The target was a DUF2489 domain-containing protein from Myxococcales, possibly a single domain of it, and the binder was a 122-residue nanobody, numbered here sequentially rather than by an antibody scheme.

Target sequence: MAEVPPTIRMQLCIEDVLRNRVPLFDGVERLLGISEQVPELARDRDLRKLAELLAQVEHLPIGAARAHWQREALHRVDRELMELERRHQDAVFYACRRLQDALGRLLA

Starting design: QVQLQESGGGLVQPGGSLTLSCAASGYTLDIYAEGWFRQAPGKENEGVAAIGSILGKTTYADSVKGRFTISRDNAKDTVYLRMNSLKPEDTAIYYCASKRIDPETGESIYYWGQGTQVTVSS

Folding the sequences together gives this model.
Amino acid sequence: MAEVPPTIRMQLCIEDVLRNRVPLFDGVERLLGISEQVPELARDRDLRKLAELLAQVEHLPIGAARAHWQREALHRVDRELMELERRHQDAVFYACRRLQDALGRLLA
Amino acid sequence: QVQLQESGGGLVQPGGSLTLSCAASGYTLDIYAEGWFRQAPGKENEGVAAIGSILGKTTYADSVKGRFTISRDNAKDTVYLRMNSLKPEDTAIYYCASKRIDPETGESIYYWGQGTQVTVSS
């Protein structure tokens, strides 16, 4: 049985982001990771934009990294993260919707 | 793959200073965050400081803020932890870690160094 193709996994990840099923930057991080397996998108402008946005939070423990940080530090991290999510959500959603269209064309 | 090697640990008196170094070598795909973590005897591993690879933003544990400084020398692929005003409570094995994203799952993977001992004692 073949594995789920990375293009399909990207589509599923985008849906999770757009439907608020995952924290915003956790979803962006995962999407960028999967995209490394899709060379047709190596120069995609929307993936580049998502990487720029992710750089804003790269110093903050997100996802699995949170298990290593004390509660007091995580309280400050979460306040900063919440502000960055609010500030950048529209840009992430815009890039994700355009990427969704691009993935649809690759799969056609 | 990525290999991380810490150095600079040792024995110092309270109030003293040390600088730890973490040199990265081997295959260096998309390192997007690095950090210092520590484990004292009988305690769990805890984050001390982190620095982003692109923007250089930093995060610190409350217990070290104002005393420790993380920095990065991209030309040398080396991350530093400057530790000032050391206290006995800072005694621990200090680990350098580098975060990668698993391209198959999209999940974070941490690569860890072997650790360097810091002992703060009279």

The nanobody's CDR2 lay along target A55, Q56, E58 and H59, where a helix gives way to a loop. CDR3 reached a helical surface bearing target E29, R30, G33 and Q37, with binder K99 forming a salt bridge to E29. The framework also took part: binder F37 and W112 rested against target H68, and binder D62 paired with target R76. Every structure and outcome here was computed, and nothing was measured.

## Candidate 1: G52T

G52T, in CDR2, ranked far worse than the starting design. The glycine had only grazed target E58 and H59, and the mutant yielded no reliable pose. A branched side chain may not fit so close to that loop.

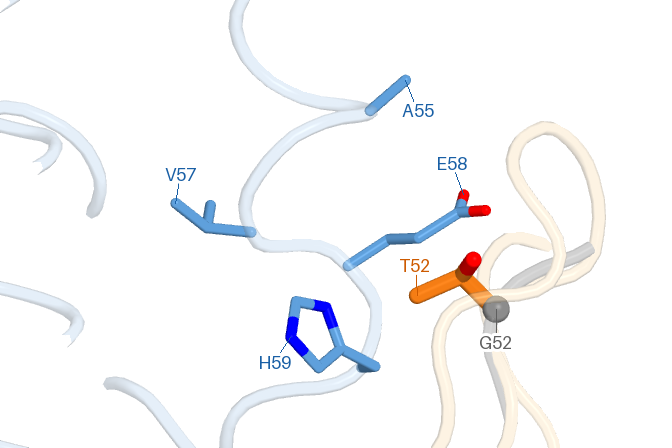
G52T overlaid on the earlier pose near target E58 and H59, with the old side chain gray, the new one orange and target residues blue. Throughout, dashed lines are the polar contacts of just the one model drawn; some don't hold up in repeat predictions, and the text doesn't count them.

## Candidate 2: T58G

T58G, also in CDR2, was predicted to bind far more weakly. Both residues merely brushed target H59, so the contacts offered no explanation. Threonine favors β-strands, and flexible glycine may have unsettled the binder's own structure.

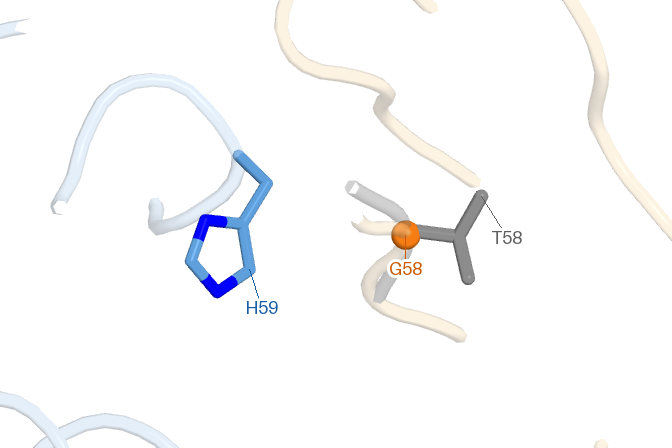
T58G beside target H59.

## Candidate 3: E104P and S108D

Together, the CDR3 mutations E104P and S108D were predicted to be very harmful. The backbone of binder E104 had hydrogen-bonded to target R9, and binder S108 to target E29; the mutant could not be placed with confidence. Proline might distort the loop and aspartate might repel E29, but their effects could not be separated.

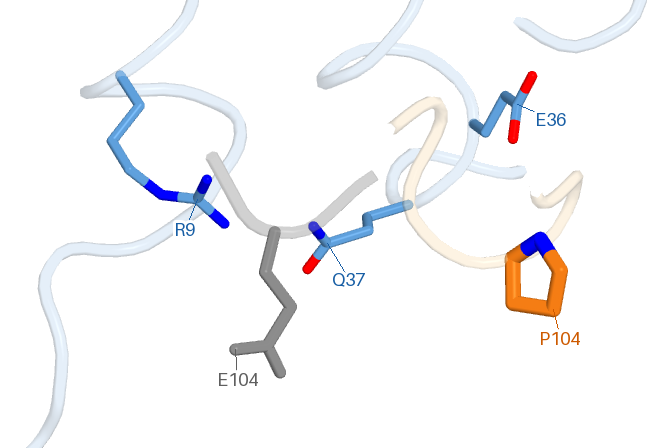
E104P overlaid on the earlier pose near target R9, E36 and Q37.

## Candidate 4: G52N

With G52N, the design ranked far worse. As with threonine, a dependable pose was lost along with the glycine's light contact with target E58 and H59. This suggested that the position needs glycine's small size or backbone freedom.

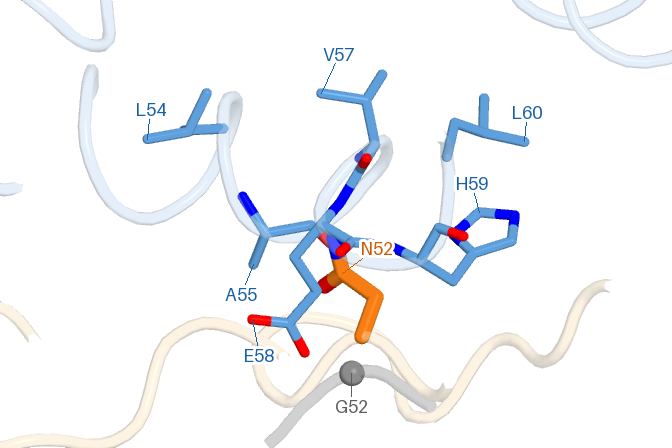
G52N overlaid on the earlier pose near target A55, E58 and H59.

## Candidate 5: L55E

The CDR2 mutation L55E was predicted to weaken binding. Leucine had packed against target A55 and Q56. Glutamate kept the A55 contact and the backbone hydrogen bond to target E58 but lost Q56. A charge probably suited this spot, near acidic E58, less than a hydrophobic side chain did.

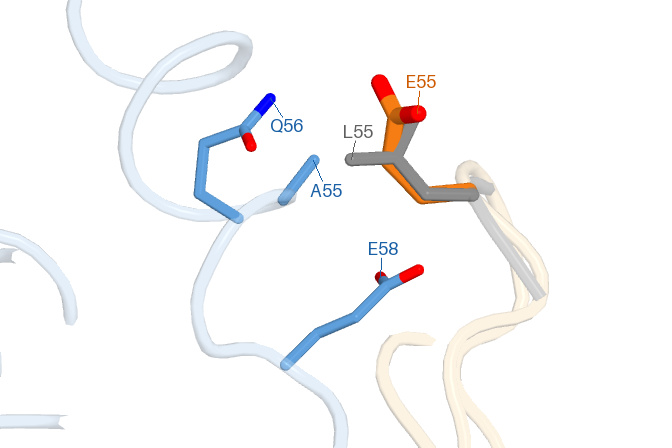
L55E with target A55, Q56 and E58.

## Candidate 6: Y32N and K57Q

Y32N in CDR1, paired with K57Q in CDR2, ranked worse. Asparagine skimmed target E58 as tyrosine had. Glutamine still leaned on target H59, but its hydrogen bond to target Q56 now went to the backbone. Losing either the ring or the positive charge could have been responsible.

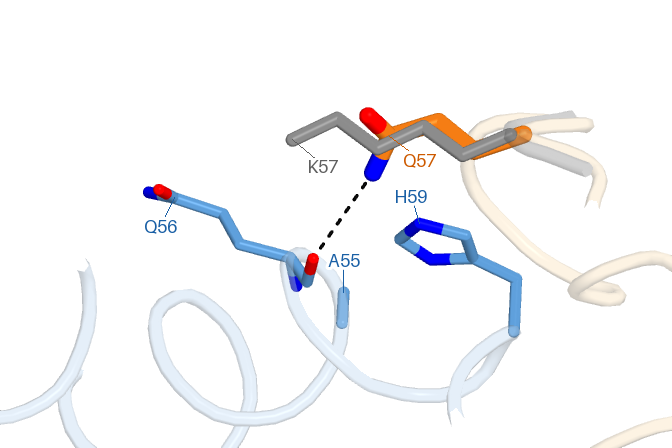
K57Q with target A55, Q56 and H59.

## Candidate 7: Y32V and E107W

Combining Y32V with the CDR3 mutation E107W was predicted to be harmful. Valine packed against target E58, while tryptophan replaced a salt bridge to target R30 with packing. Binder S53 and I54 lost their backbone hydrogen bonds to E58, and framework contacts shifted around target W69 and Q70. The added packing apparently did not repay the lost polar contacts.

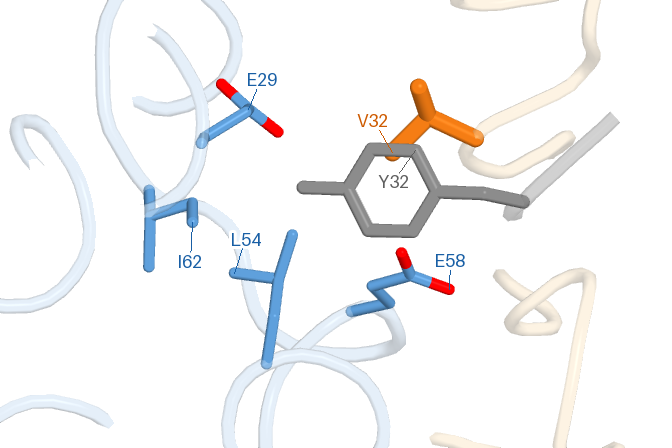
Y32V among target E29, L54, E58 and I62.

## Candidate 8: T58K

T58K ranked worse than the current lead, still the starting design. Lysine, like threonine, hardly reached target H59. As with glycine, the cause may have lain within the binder, since neither replacement has threonine's strand-favoring β-branch.

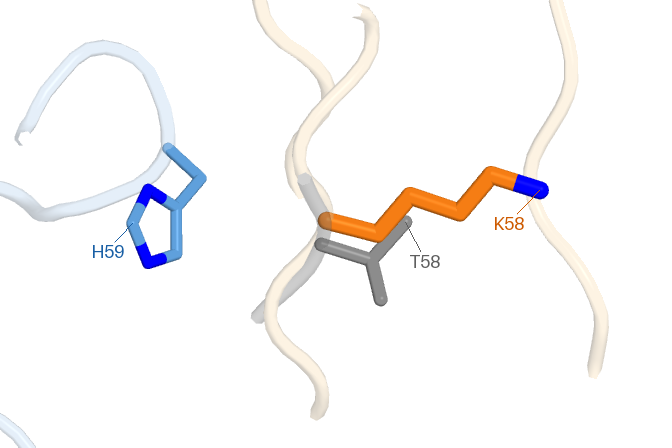
T58K beside target H59.

## Candidate 9: I101H

I101H, in CDR3, was predicted to be harmless. Histidine lay against target E29 and G33 as isoleucine had, although binder I54 lost its backbone hydrogen bond to target E58. Covering this stretch of helix seemed not to require a purely hydrophobic residue.

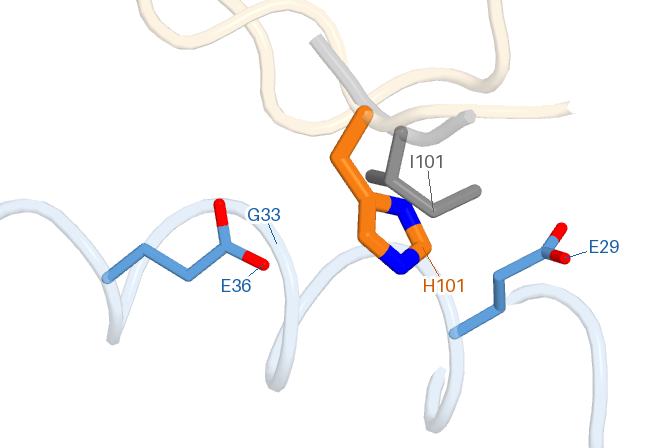
I101H with target E29, G33 and E36.

## Candidate 10: G106S

The ranking was essentially unchanged by G106S in CDR3. Glycine had lightly touched target E29, R30 and I34. Serine settled against R30, and binder E46 gained packing with target Q70. There seemed to be room for a side chain here, but little reward.

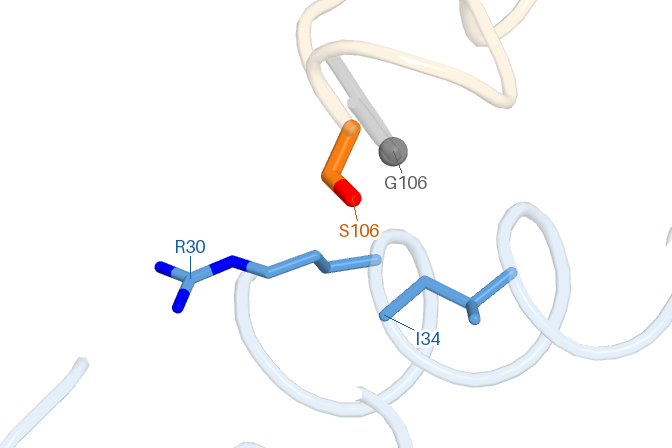
G106S near target R30 and I34.

## Candidate 11: T58V and G106E

T58V with G106E ranked about level with the current lead. Valine remained at the fringe of target H59; it is β-branched like threonine, which fitted the idea that shape matters there. Glutamate formed a salt bridge with target R9 and packed against target I34, but binder E104 lost its backbone hydrogen bond to R9, perhaps cancelling the gain.

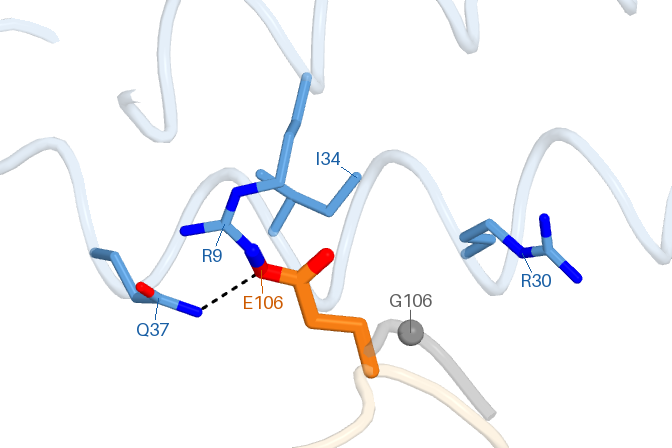
G106E with target R9, R30, I34 and Q37.

## Candidate 12: S53Y and K99E

A design carrying S53Y in CDR2 and K99E in CDR3 was predicted to bind much more weakly. Position 53 kept its backbone hydrogen bond to target E58, and binder Y32 gained one to the backbone of target L54. At position 99, the salt bridge to target E29 became a close approach of like charges. Repulsion was the likelier cause, though the tyrosine was not tested separately.

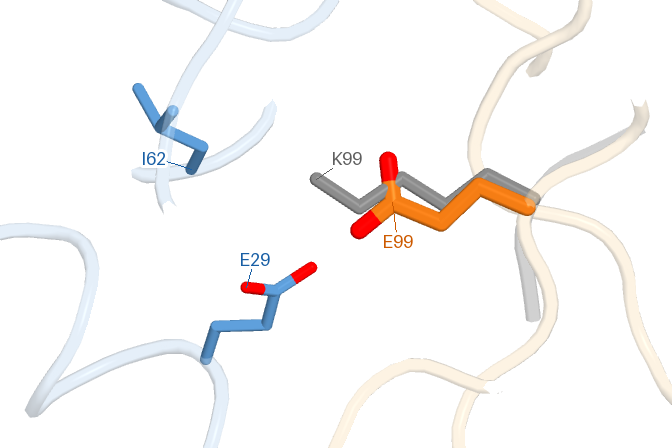
K99E near target E29 and I62.

## Candidate 13: L29I and S108F

L29I in CDR1 and S108F were jointly predicted to be harmless. Binder position 29 gave up a faint contact with target E36, and phenylalanine packed against target E29 in place of serine's hydrogen bond. Binder I101 traded E29 for E36, and the framework gained packing on target W69 and Q70, while binder I54 and E104 lost backbone hydrogen bonds. These changes may have balanced out.

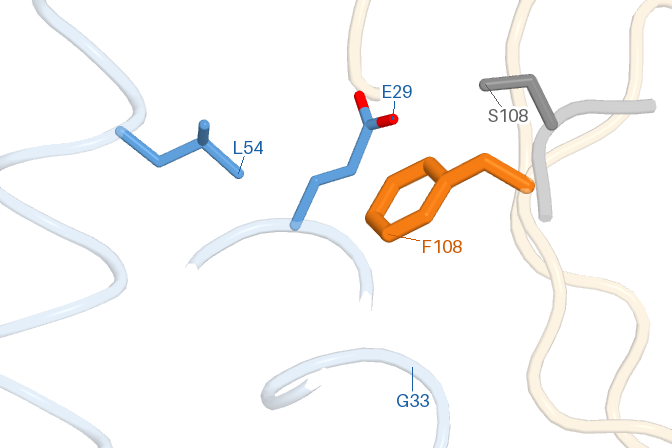
S108F with target E29, G33 and L54.

## Candidate 14: S108G

S108G left predicted binding about where it was. Glycine scarcely touched target E29, so the serine's hydrogen bond to that residue appeared dispensable.

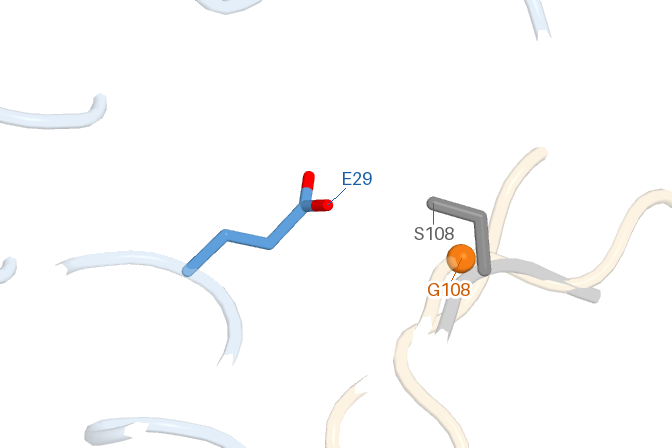
S108G beside target E29.

## Candidate 15: Y32K and S108K

The pair Y32K and S108K ranked worse. Binder K32 made no lasting contact where tyrosine had brushed target E58, while binder K108 packed against target E29 and formed a salt bridge with it. Every candidate that replaced Y32 had fallen back, hinting that the ring mattered, but each carried another mutation too.

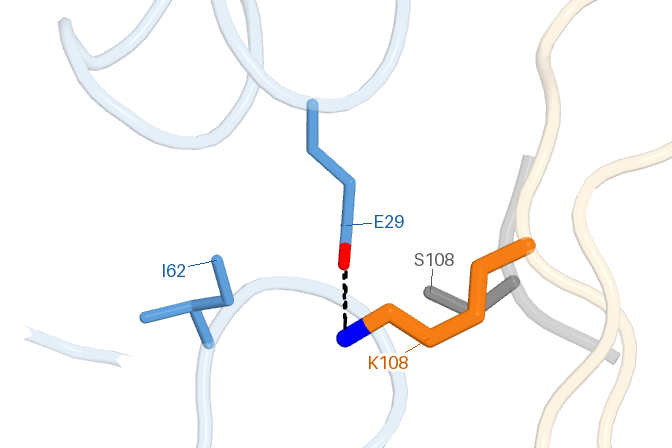
S108K near target E29 and I62.

## Candidate 16: S108A and Y110F

S108A and Y110F, both in CDR3, were predicted to be helpful and were carried forward as the current lead. Alanine gave up the hydrogen bond to target E29, and binder I54 lost its backbone bond to target E58. Where tyrosine had packed against target A65, phenylalanine covered both A64 and A65. A ring without a hydroxyl plausibly suits these alanines, though neither mutation was tried alone.

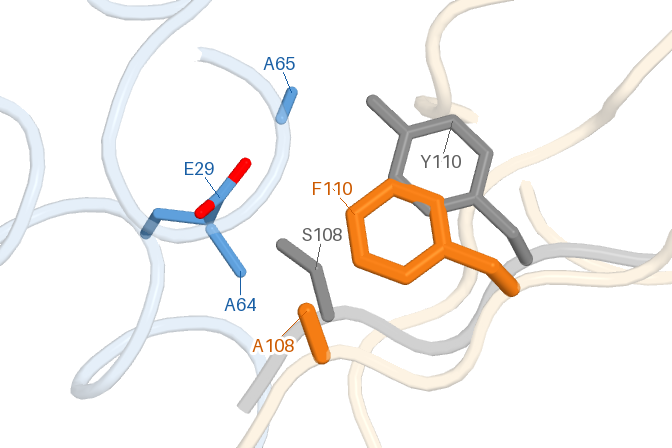
Y110F and S108A with target E29, A64 and A65.

## Candidate 17: D30R

Added to the current lead, the CDR1 mutation D30R was predicted to tighten binding and was kept. Aspartate had made no steady contact, and arginine only just reached target E36. Elsewhere, binder Y32 gained packing on target L54, binder K57 packed on target Q56, and the backbone of binder G47 hydrogen-bonded to target Q70. Swapping a negative charge for a positive one near E36 may have helped the binder settle.

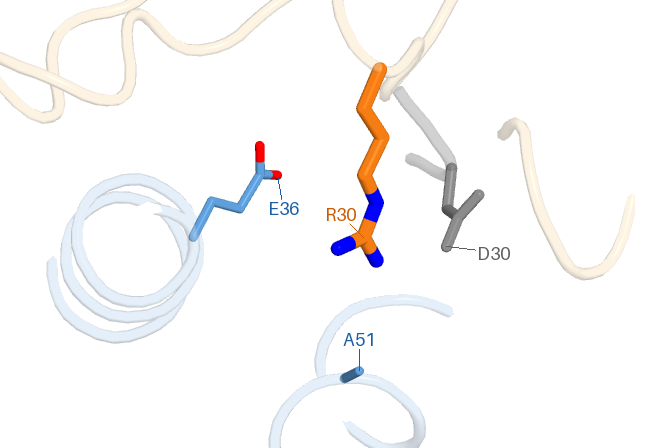
D30R near target E36 and A51, with the old binder overlaid on the new pose.

## The final design

The best design carried D30R, S108A and Y110F. It ranked far better than the start, and its interface was predicted with confidence.

Final sequence: QVQLQESGGGLVQPGGSLTLSCAASGYTLRIYAEGWFRQAPGKENEGVAAIGSILGKTTYADSVKGRFTISRDNAKDTVYLRMNSLKPEDTAIYYCASKRIDPETGEAIFYWGQGTQVTVSS

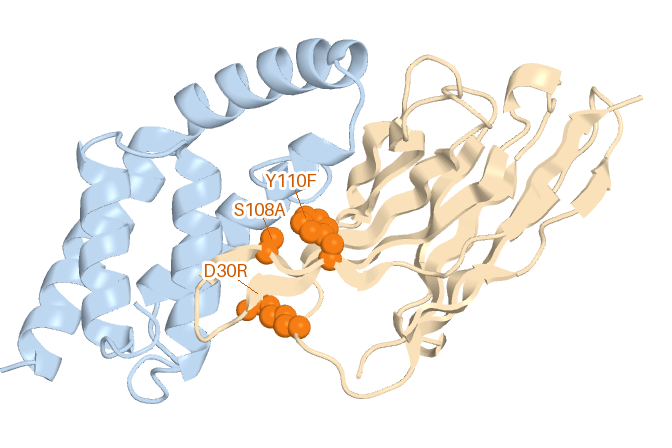
The whole final complex, with the target pale blue, the binder pale orange and the side chains that differ from the start as orange spheres.

## What this target wants

Around target E29 and E36, the predictions favored positive charge and aromatic contact: binder K99 paired with E29, arginine at binder position 30 approached E36, and binder Y32 packed on target E29 and L54 while hydrogen-bonding to E36. Along target A55 to H59, they favored a CDR2 with glycine at 52, a hydrophobic residue at 55 and a β-branched one at 58, with binder S53 and K57 supplying hydrogen bonds.

Target A64 and A65 appeared to suit a nonpolar ring at binder 110. Binder F37 and W112 against target H68, and binder D62 against target R76, persisted in the final model but were never varied. Binder positions 101, 106 and 108 tolerated some change.

The predictions argued against threonine or asparagine at binder 52, glutamate at 55, and glycine or lysine at 58. Less certainly, because the mutations came in pairs, they also disfavored replacing binder Y32 or placing an acidic side chain against target E29.